# Mutations at the interface of a minibinder with ZapA

The target was cell division protein ZapA.

Target sequence: MSDTLSINIKIDNRIYPLVVSRKDEARYREAAKKLNEVLSAFKSNYPDKDIQDIFAMAAFQFVYASMVVRENAGNASLTGEIKDIMDDIDDFLAAR

Starting binder sequence: SEEEERIKEKAREIAERMLEEKGMPEDPFEALEKLADVLIRVAREEGVDLSDEENQNFMTSVLIVANNIILEKMRAQ

Predicted structure:
């Protein structure tokens, strides 16, 4: 029942043969594209850094960006909850 | 795609605002930190619901592209 494909994903100068589900193929290719764009930018900016450092910089960027957005999603939610609580209190007091 | 163009356009806006407000960063980690501050402020000003997963994905993509824009400008200097 599972529909799978053999694909080749290129990251930097290496090719990785993978077997993936057909429904996931686009995600694999898009992830590789995004990573290669970031790697290319770092390599151009830091031509003297070896590839190990370049991958570390790219990985840090993805992790940091994900953390910042997720952390601020929580802060926005908390602010909204506080406002709702204060509105409920005001309504309760007015009804008394 | 249209989504990619939306990301690029917002990233240019964030990069330009960061440069105006904070100046040219000295390294990519400083750039990322400064861009994140500006991005989150702009998202809140625009009323973006950051608890929405699709909006989180969009904002994360914007930050990464904005950082690449700044890296290119740093290299040009």
């Amino acid at each position: 029942m599972s529909d799978t494909l053999s694909i080749n994903i290129k990251i930097d100068n290496r090719i990785y043969p993978l077997v993936v589900s057909r429904k996931d193929e686009a995600r694999y290719r898009e992830a590789a594209k995004k990573l290669n764009e970031v790697l290319s930018a770092f390599k151009s900016n830091y031509p003297d850094k070896d590839i190990q450092d370049i991958f570390a910089m790219a990985a840090f960027q993805f992790v940091y960006a994900s953390m910042v957005v997720r952390e601020n999603a929580g802060n926005a939610s908390l602010t909204g909850e506080i406002k709702d609580i204060m509105d409920d209190i005001d309504d309760f007091l007015a009804a008394r | 795609s249209e989504e990619e163009e939306r990301i690029k356009e917002k990233a240019r806006e964030i990069a330009e605002r960061m440069l105006e407000e904070k100046g040219m960063p000295e390294d990519p980690f400083e750039a990322l930190e400064k861009l994140a501050d500006v991005l989150i402020r702009v998202a809140r000003e625009e009323g973006v619901d950051l608890s929405d997963e699709e909006n989180q994905n969009f904002m994360t993509s914007v930050l990464i592209v904005a950082n690449n824009i700044i890296l290119e400008k740093m290299r040009a200097q």

All structures and binding outcomes described here were predicted by computation, and none was measured in an assay.

## The interface around target residues 41 to 46

The first design, with alanine in place of binder Pro28, behaved in the prediction as a poorer binder than the starting sequence. Pro28, in helix 2, had rested against target Phe42 and Tyr46, and the mutant could not be placed reliably on the target. The proline ring may have supplied both a nonpolar surface and a rigid start to the helix.

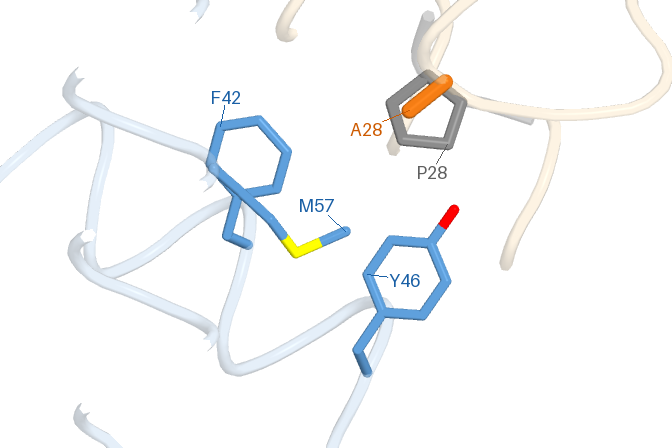
Alanine in place of binder Pro28, overlaid on the earlier pose near target Phe42, Tyr46 and Met57, with the old side chain gray, the new one orange and target residues blue. Only one of the repeated predictions is pictured each time, with dashes for its possible hydrogen bonds; a bond that most other predictions lack is treated as absent in the text.

With tyrosine in place of Leu71 in binder helix 3, the complex was predicted to form less readily. Leucine had packed against target Phe42 and Asn45 and made a backbone hydrogen bond to Asn45. No dependable binding arrangement emerged for the mutant, perhaps because the rigid aromatic ring did not fit there.

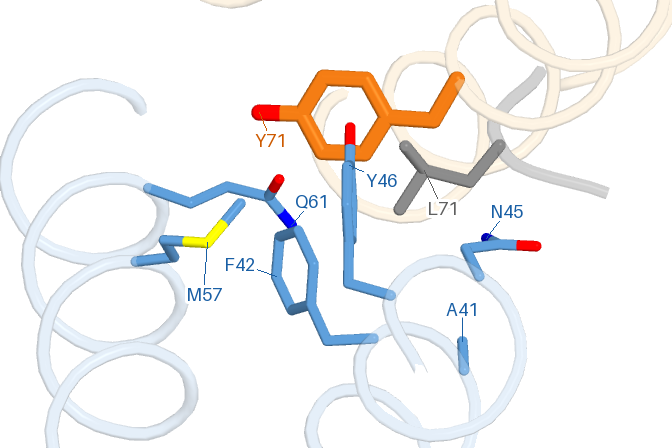
Tyrosine in place of binder Leu71, with target Ala41, Phe42, Asn45 and Tyr46.

The design with lysine in place of Asn68 was predicted to bind about as well as the current lead, still the starting sequence, and was not kept. Asparagine in helix 3 had packed against target Ala41, whereas lysine only grazed Glu37 and Ala41, forming no salt bridge. Elsewhere, binder Glu4 lost its salt bridge to target Lys33.

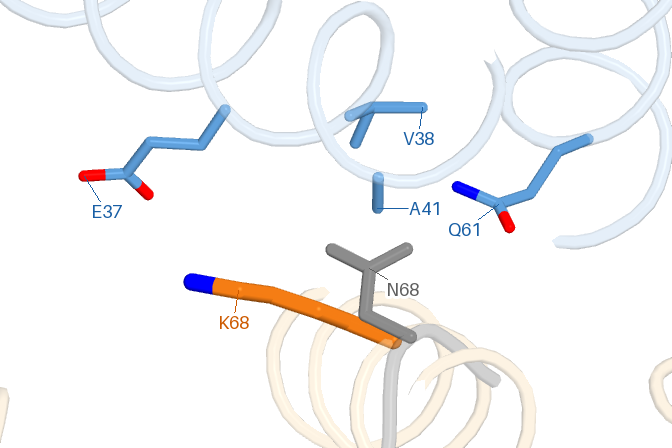
Lysine in place of binder Asn68, with target Glu37, Val38 and Ala41.

For the design with tryptophan in place of Gln56 and aspartate in place of Asn68, both in helix 3, predicted binding deteriorated. Gln56 had lain against target Val69 and Ala73, and Asn68 against Ala41, but the mutant's contacts were uncertain. Either the bulky indole or a new negative charge near target Glu37 could have been responsible.

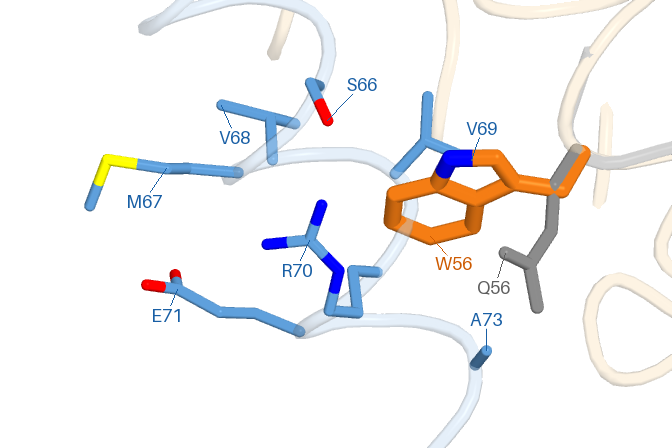
Tryptophan in place of binder Gln56, overlaid on the earlier pose near target Val69, Arg70 and Ala73.

When tyrosine in place of Arg75 was modeled, the complex was destabilized. Near the end of binder helix 3, arginine had contacted target Ser44 and Asn45. The mutant gave no trustworthy pose, so it was only an inference that this polar edge suited a flexible side chain better than a ring.

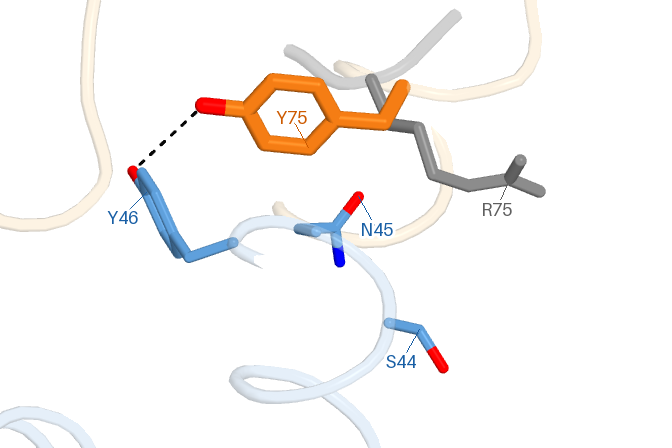
Tyrosine in place of binder Arg75, with target Ser44, Asn45 and Tyr46.

Leucine in place of Asp27 left the design a weaker binder in the prediction. This loop aspartate had only brushed target Tyr46, and the mutant's placement was unresolved, so contacts did not explain the loss. Aspartate often caps the start of a helix, a role leucine could not have filled for helix 2.

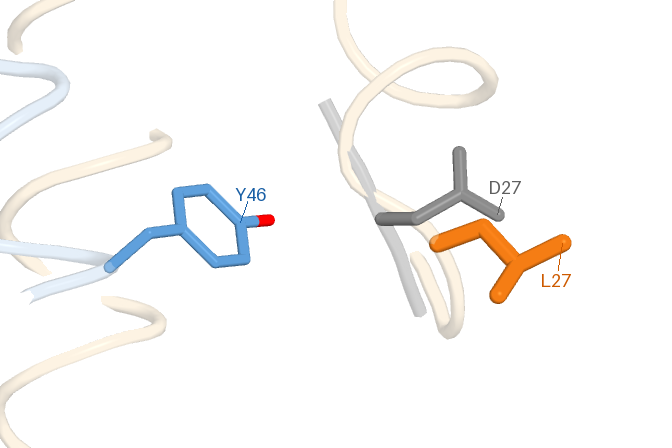
Leucine in place of binder Asp27, overlaid on the earlier pose near target Tyr46.

## The central surface around target Gln61 and its margins

With histidine in place of Ile64, the design behaved in the model as a binder equivalent to the current lead and was not adopted. Isoleucine in helix 3 had packed against target Gln61, Phe62 and Ala65. Histidine kept the first two and hydrogen-bonded to Gln61, while binder Met59 and Thr60 lost contact with target Val69 and Ala65, respectively. The polar gain may have offset the lost packing.

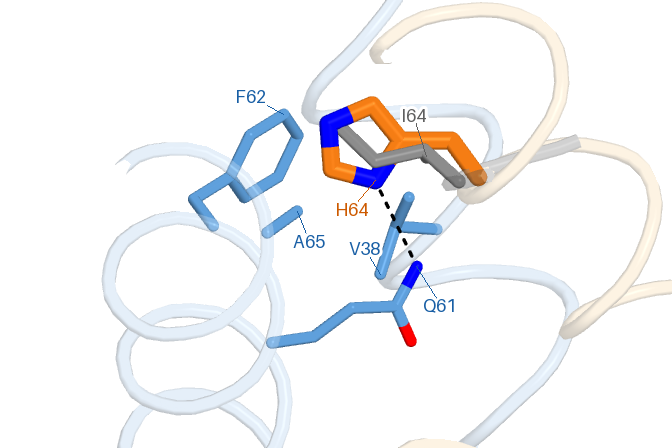
Histidine in place of binder Ile64, with target Val38, Gln61, Phe62 and Ala65.

If the binder carried arginine in place of Leu32, its complex was expected to form less readily. Leucine in helix 2 had sat against target Phe60, Gln61 and Tyr64, and no reliable complex was obtained with arginine. Burying a charge on this largely aromatic surface was probably costly.

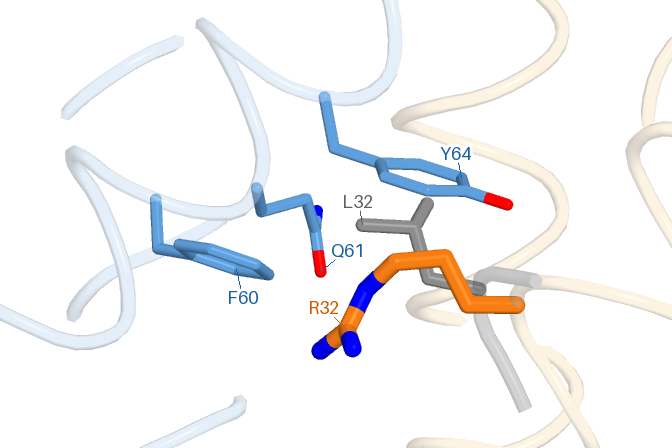
Arginine in place of binder Leu32, with target Phe60, Gln61 and Tyr64.

The design with tyrosine in place of Leu32 was also predicted to bind worse, leaving the starting sequence as the current lead. Leucine's contacts again gave way to an uncertain pose. Since tyrosine is uncharged, the result suggested that size and shape mattered here as well as polarity.

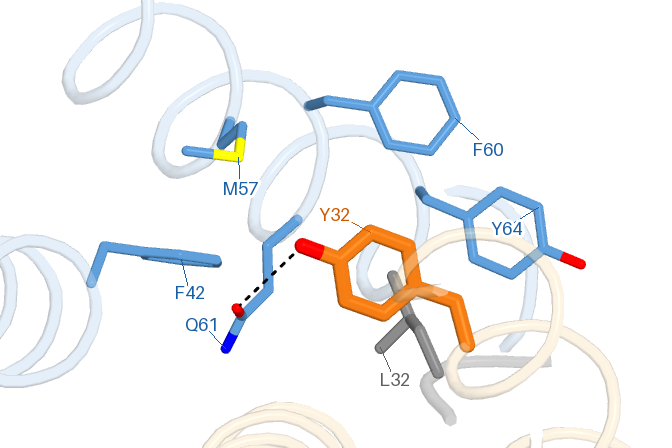
Tyrosine in place of binder Leu32, with target Met57, Phe60, Gln61 and Tyr64.

For the design with alanine in place of Met59 and methionine in place of Leu71, predicted binding improved, and it became the current lead. In helix 3, Ala59 retained the contact with target Val69. Met71 reached target Ala41 as well as Phe42 and Asn45, although the backbone hydrogen bond was not seen in this model. Binder Phe29 gained target Met57, while binder Leu32 lost Phe60. Flexible methionine may have fitted where tyrosine had not, but neither mutation was tested alone.

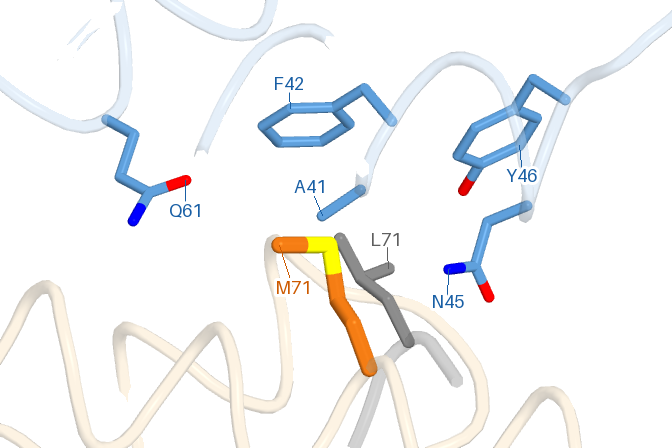
Methionine in place of binder Leu71, with target Ala41, Phe42 and Asn45.

When serine in place of Leu32 was modeled on this background, the complex was destabilized. Leucine had contacted target Gln61 and Tyr64, but serine reached only Tyr64. Binder Asn67 also lost its hydrogen bond to Gln61, although binder Pro28 gained contact with target Met57. Together with arginine and tyrosine, serine pointed to a need for a medium-sized aliphatic side chain.

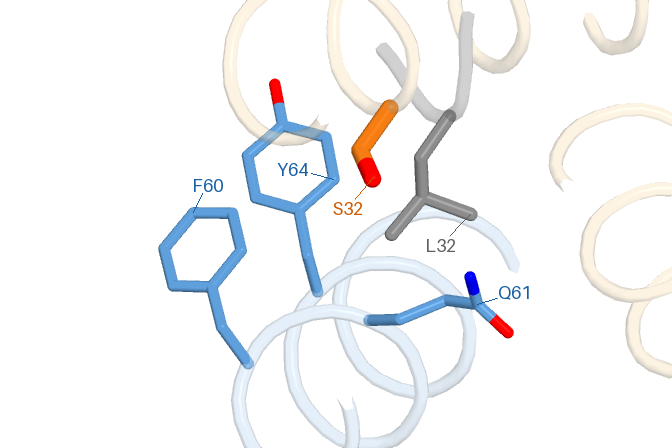
Serine in place of binder Leu32, with target Phe60, Gln61 and Tyr64.

Lysine in place of Glu26 made the design a stronger predicted binder and was carried forward. Neither residue at this loop position touched the target consistently, so contacts did not account for the gain. A longer-range electrostatic effect of the charge reversal was one possibility.

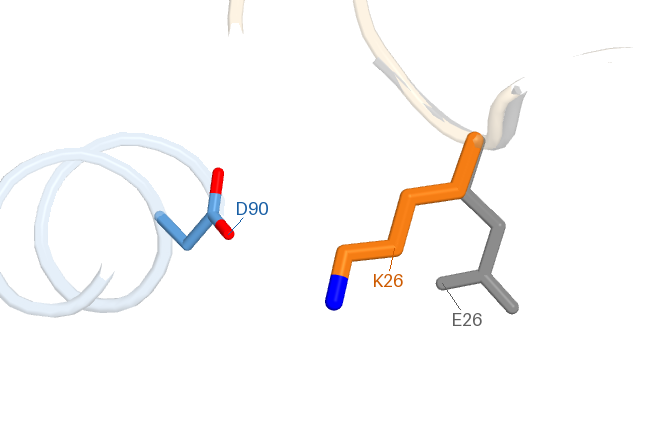
Lysine in place of binder Glu26, with the earlier binder overlaid on the new pose and target Asp90 shown.

## Helix 3 opposite target residues 34 to 38

The design with leucine in place of Asn68 behaved as an improved binder in the model and became the current lead. In the preceding lead, asparagine had only skimmed target Glu37, Val38 and Ala41, whereas leucine packed against Glu37 and Val38. A branched nonpolar side chain probably covered the valine and the glutamate's carbon stem better than asparagine or lysine had.

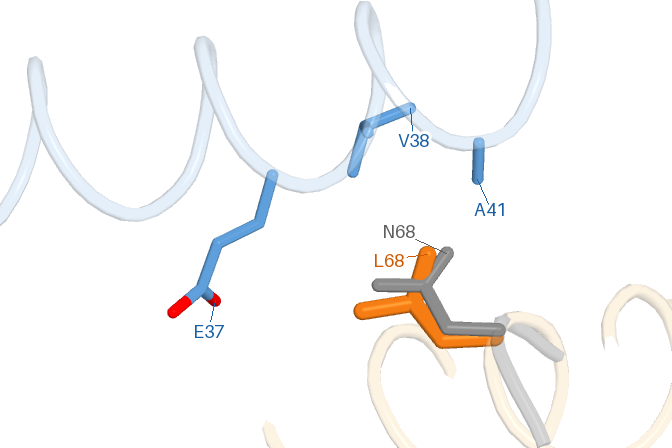
Leucine in place of binder Asn68, with target Glu37, Val38 and Ala41.

With isoleucine in place of Thr60 and glutamate in place of Val65, the complex was predicted to form more readily, and both mutations were kept. Binder Ile60 added target Val69 to threonine's contacts with Ala65 and Ser66. Binder Val65 had made no lasting contact, whereas glutamate formed a salt bridge with target Lys34, despite lying near the like-charged Glu37. Binder Arg44 also regained a hydrogen bond to target Asn72. Both packing and charge pairing could have contributed.

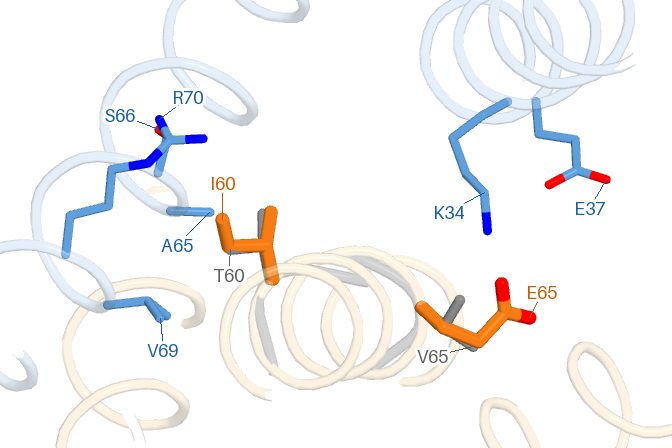
Isoleucine and glutamate in place of binder Thr60 and Val65, respectively, with target Lys34, Glu37, Ala65, Ser66 and Val69.

## Target residues 65 to 73 and the ends of binder helix 2

The design with serine in place of Ile60 was expected to bind about equally well, and the current lead retained isoleucine. Serine made only glancing contact with target Ala65, Ser66 and Val69, against which isoleucine had packed. That packing therefore seemed dispensable, which hinted, without proving, that binder Glu65 had mattered more in the preceding pair.

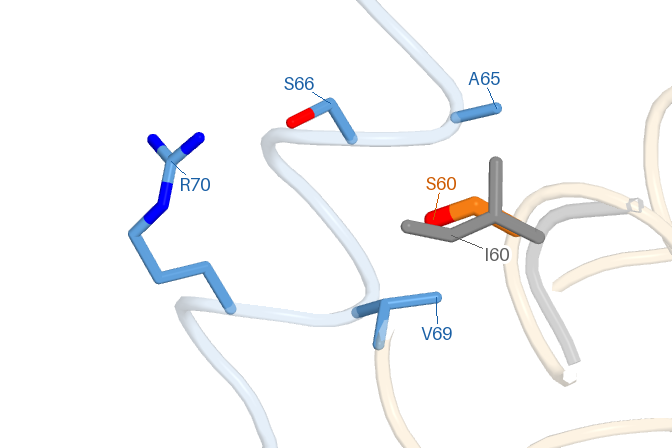
Serine in place of binder Ile60, with target Ala65, Ser66 and Val69.

For the design with leucine in place of Arg44, computed binding remained about the same, and the mutation was not retained. Arginine in helix 2 had hydrogen-bonded to target Asn72, while leucine found no consistent partner. This peripheral bond apparently added little, perhaps because water competed for it.

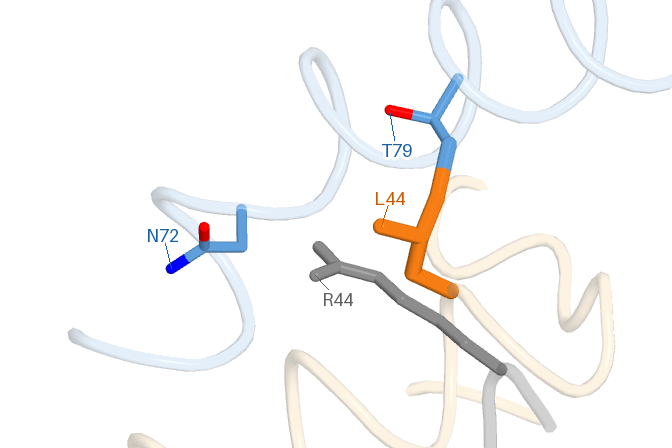
Leucine in place of binder Arg44, with target Asn72 and Thr79.

When threonine in place of Leu63 was modeled, the stability of the complex was essentially unaffected, and the current lead stood. Both side chains packed from helix 3 against target Ala65, suggesting that a smaller residue sufficed. Binder Ile40 gained contact with target Val69, while binder Ile64 lost contact with target Lys34.

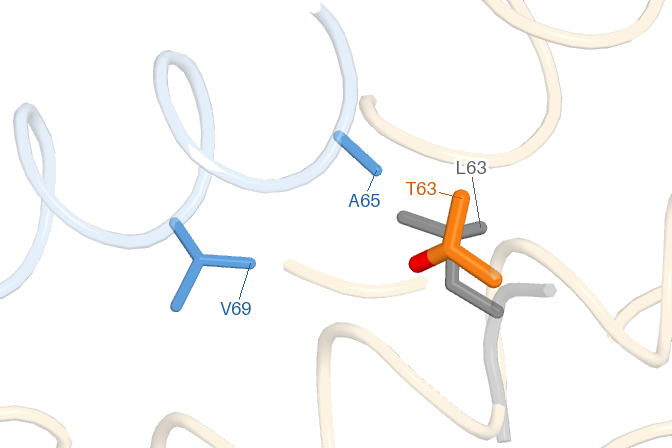
Threonine in place of binder Leu63, with target Ala65 and Val69.

Isoleucine in place of Phe29, together with leucine in place of Ile60, left the design a far weaker predicted binder. In helix 2, Phe29 had spanned target Met57 and Phe60, but isoleucine reached only Phe60. Leu60 kept target Ala65 and lost Ser66 and Val69, while binder Leu50 gained target Asn72. The tolerance of serine at position 60 made the lost aromatic ring a plausible cause, although a poor fit of leucine could not be excluded.

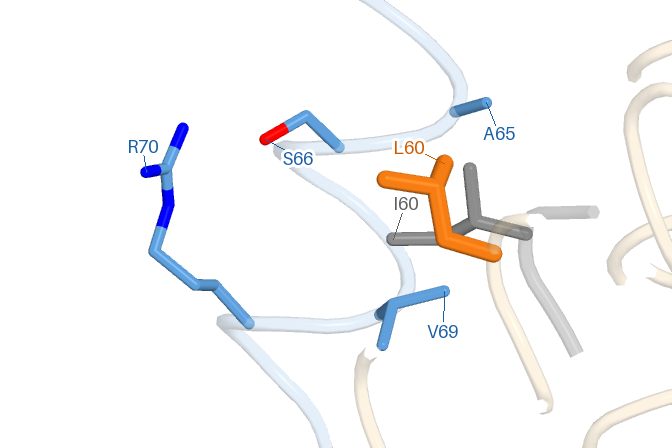
Leucine in place of binder Ile60, with target Ala65, Ser66 and Val69.

The design with methionine in place of Pro28 and tyrosine in place of Arg44 behaved in the prediction as a severely compromised binder relative to the current lead. Met28 kept target Phe42 and Tyr46, adding Met57 and a backbone hydrogen bond to Tyr46. Tyr44 exchanged the hydrogen bond to target Asn72 for packing against Thr79. Binder Leu32 regained target Phe60, but binder Phe29, Ile64 and Leu68 lost target Met57, Lys34 and Glu37, respectively. Methionine may have displaced Phe29 and shifted the interface, although the two mutations were not separated.

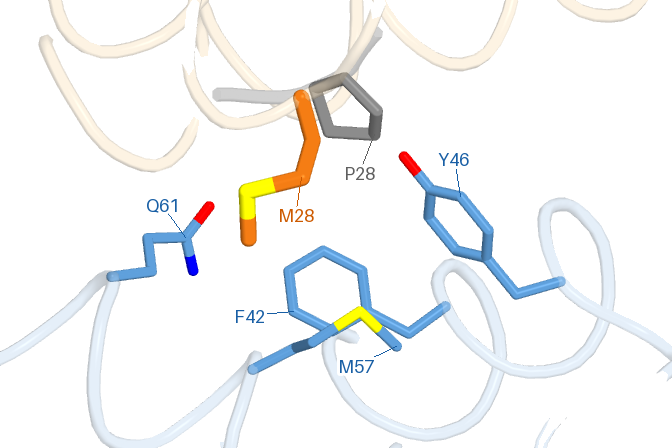
Methionine in place of binder Pro28, with target Phe42, Tyr46 and Met57.

## The interface as a whole

The best design carried Lys26, Ala59, Ile60, Glu65, Leu68 and Met71. It was predicted to bind far better than the starting sequence, and its interface was modeled with confidence.

Best binder sequence: SEEEERIKEKAREIAERMLEEKGMPKDPFEALEKLADVLIRVAREEGVDLSDEENQNFAISVLIEANLIIMEKMRAQ

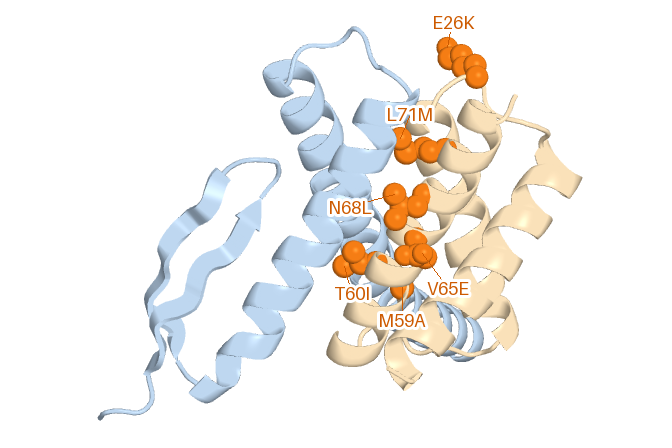
The whole final complex, with the target pale blue, the binder pale orange and side chains that differ from the start shown as orange spheres.

On binder helix 2, the predictions favored closely fitted nonpolar residues against the target's aromatic side chains: proline at 28 against Phe42 and Tyr46, leucine at 32 against Gln61 and Tyr64, and probably phenylalanine at 29 against Met57 and Phe60. On helix 3, they favored leucine at 68 against target Glu37 and Val38, with binder Asn67 hydrogen-bonded to target Gln61. A flexible methionine at 71 beside target Phe42 and an acidic residue at 65 facing target Lys34 were also favored, though each only as part of a pair. In the loop before helix 2, lysine at 26 and aspartate at 27 were preferred, for reasons the contacts did not reveal.

The binder was more permissive elsewhere, accepting leucine at 44, serine at 60, threonine at 63 or histidine at 64 with little predicted change. The predictions argued against replacing Pro28, against charged, aromatic or small polar residues at 32, and against tyrosine at 71 or 75. They also disfavored tryptophan at 56 combined with aspartate at 68 and, strongly, isoleucine at 29 combined with leucine at 60.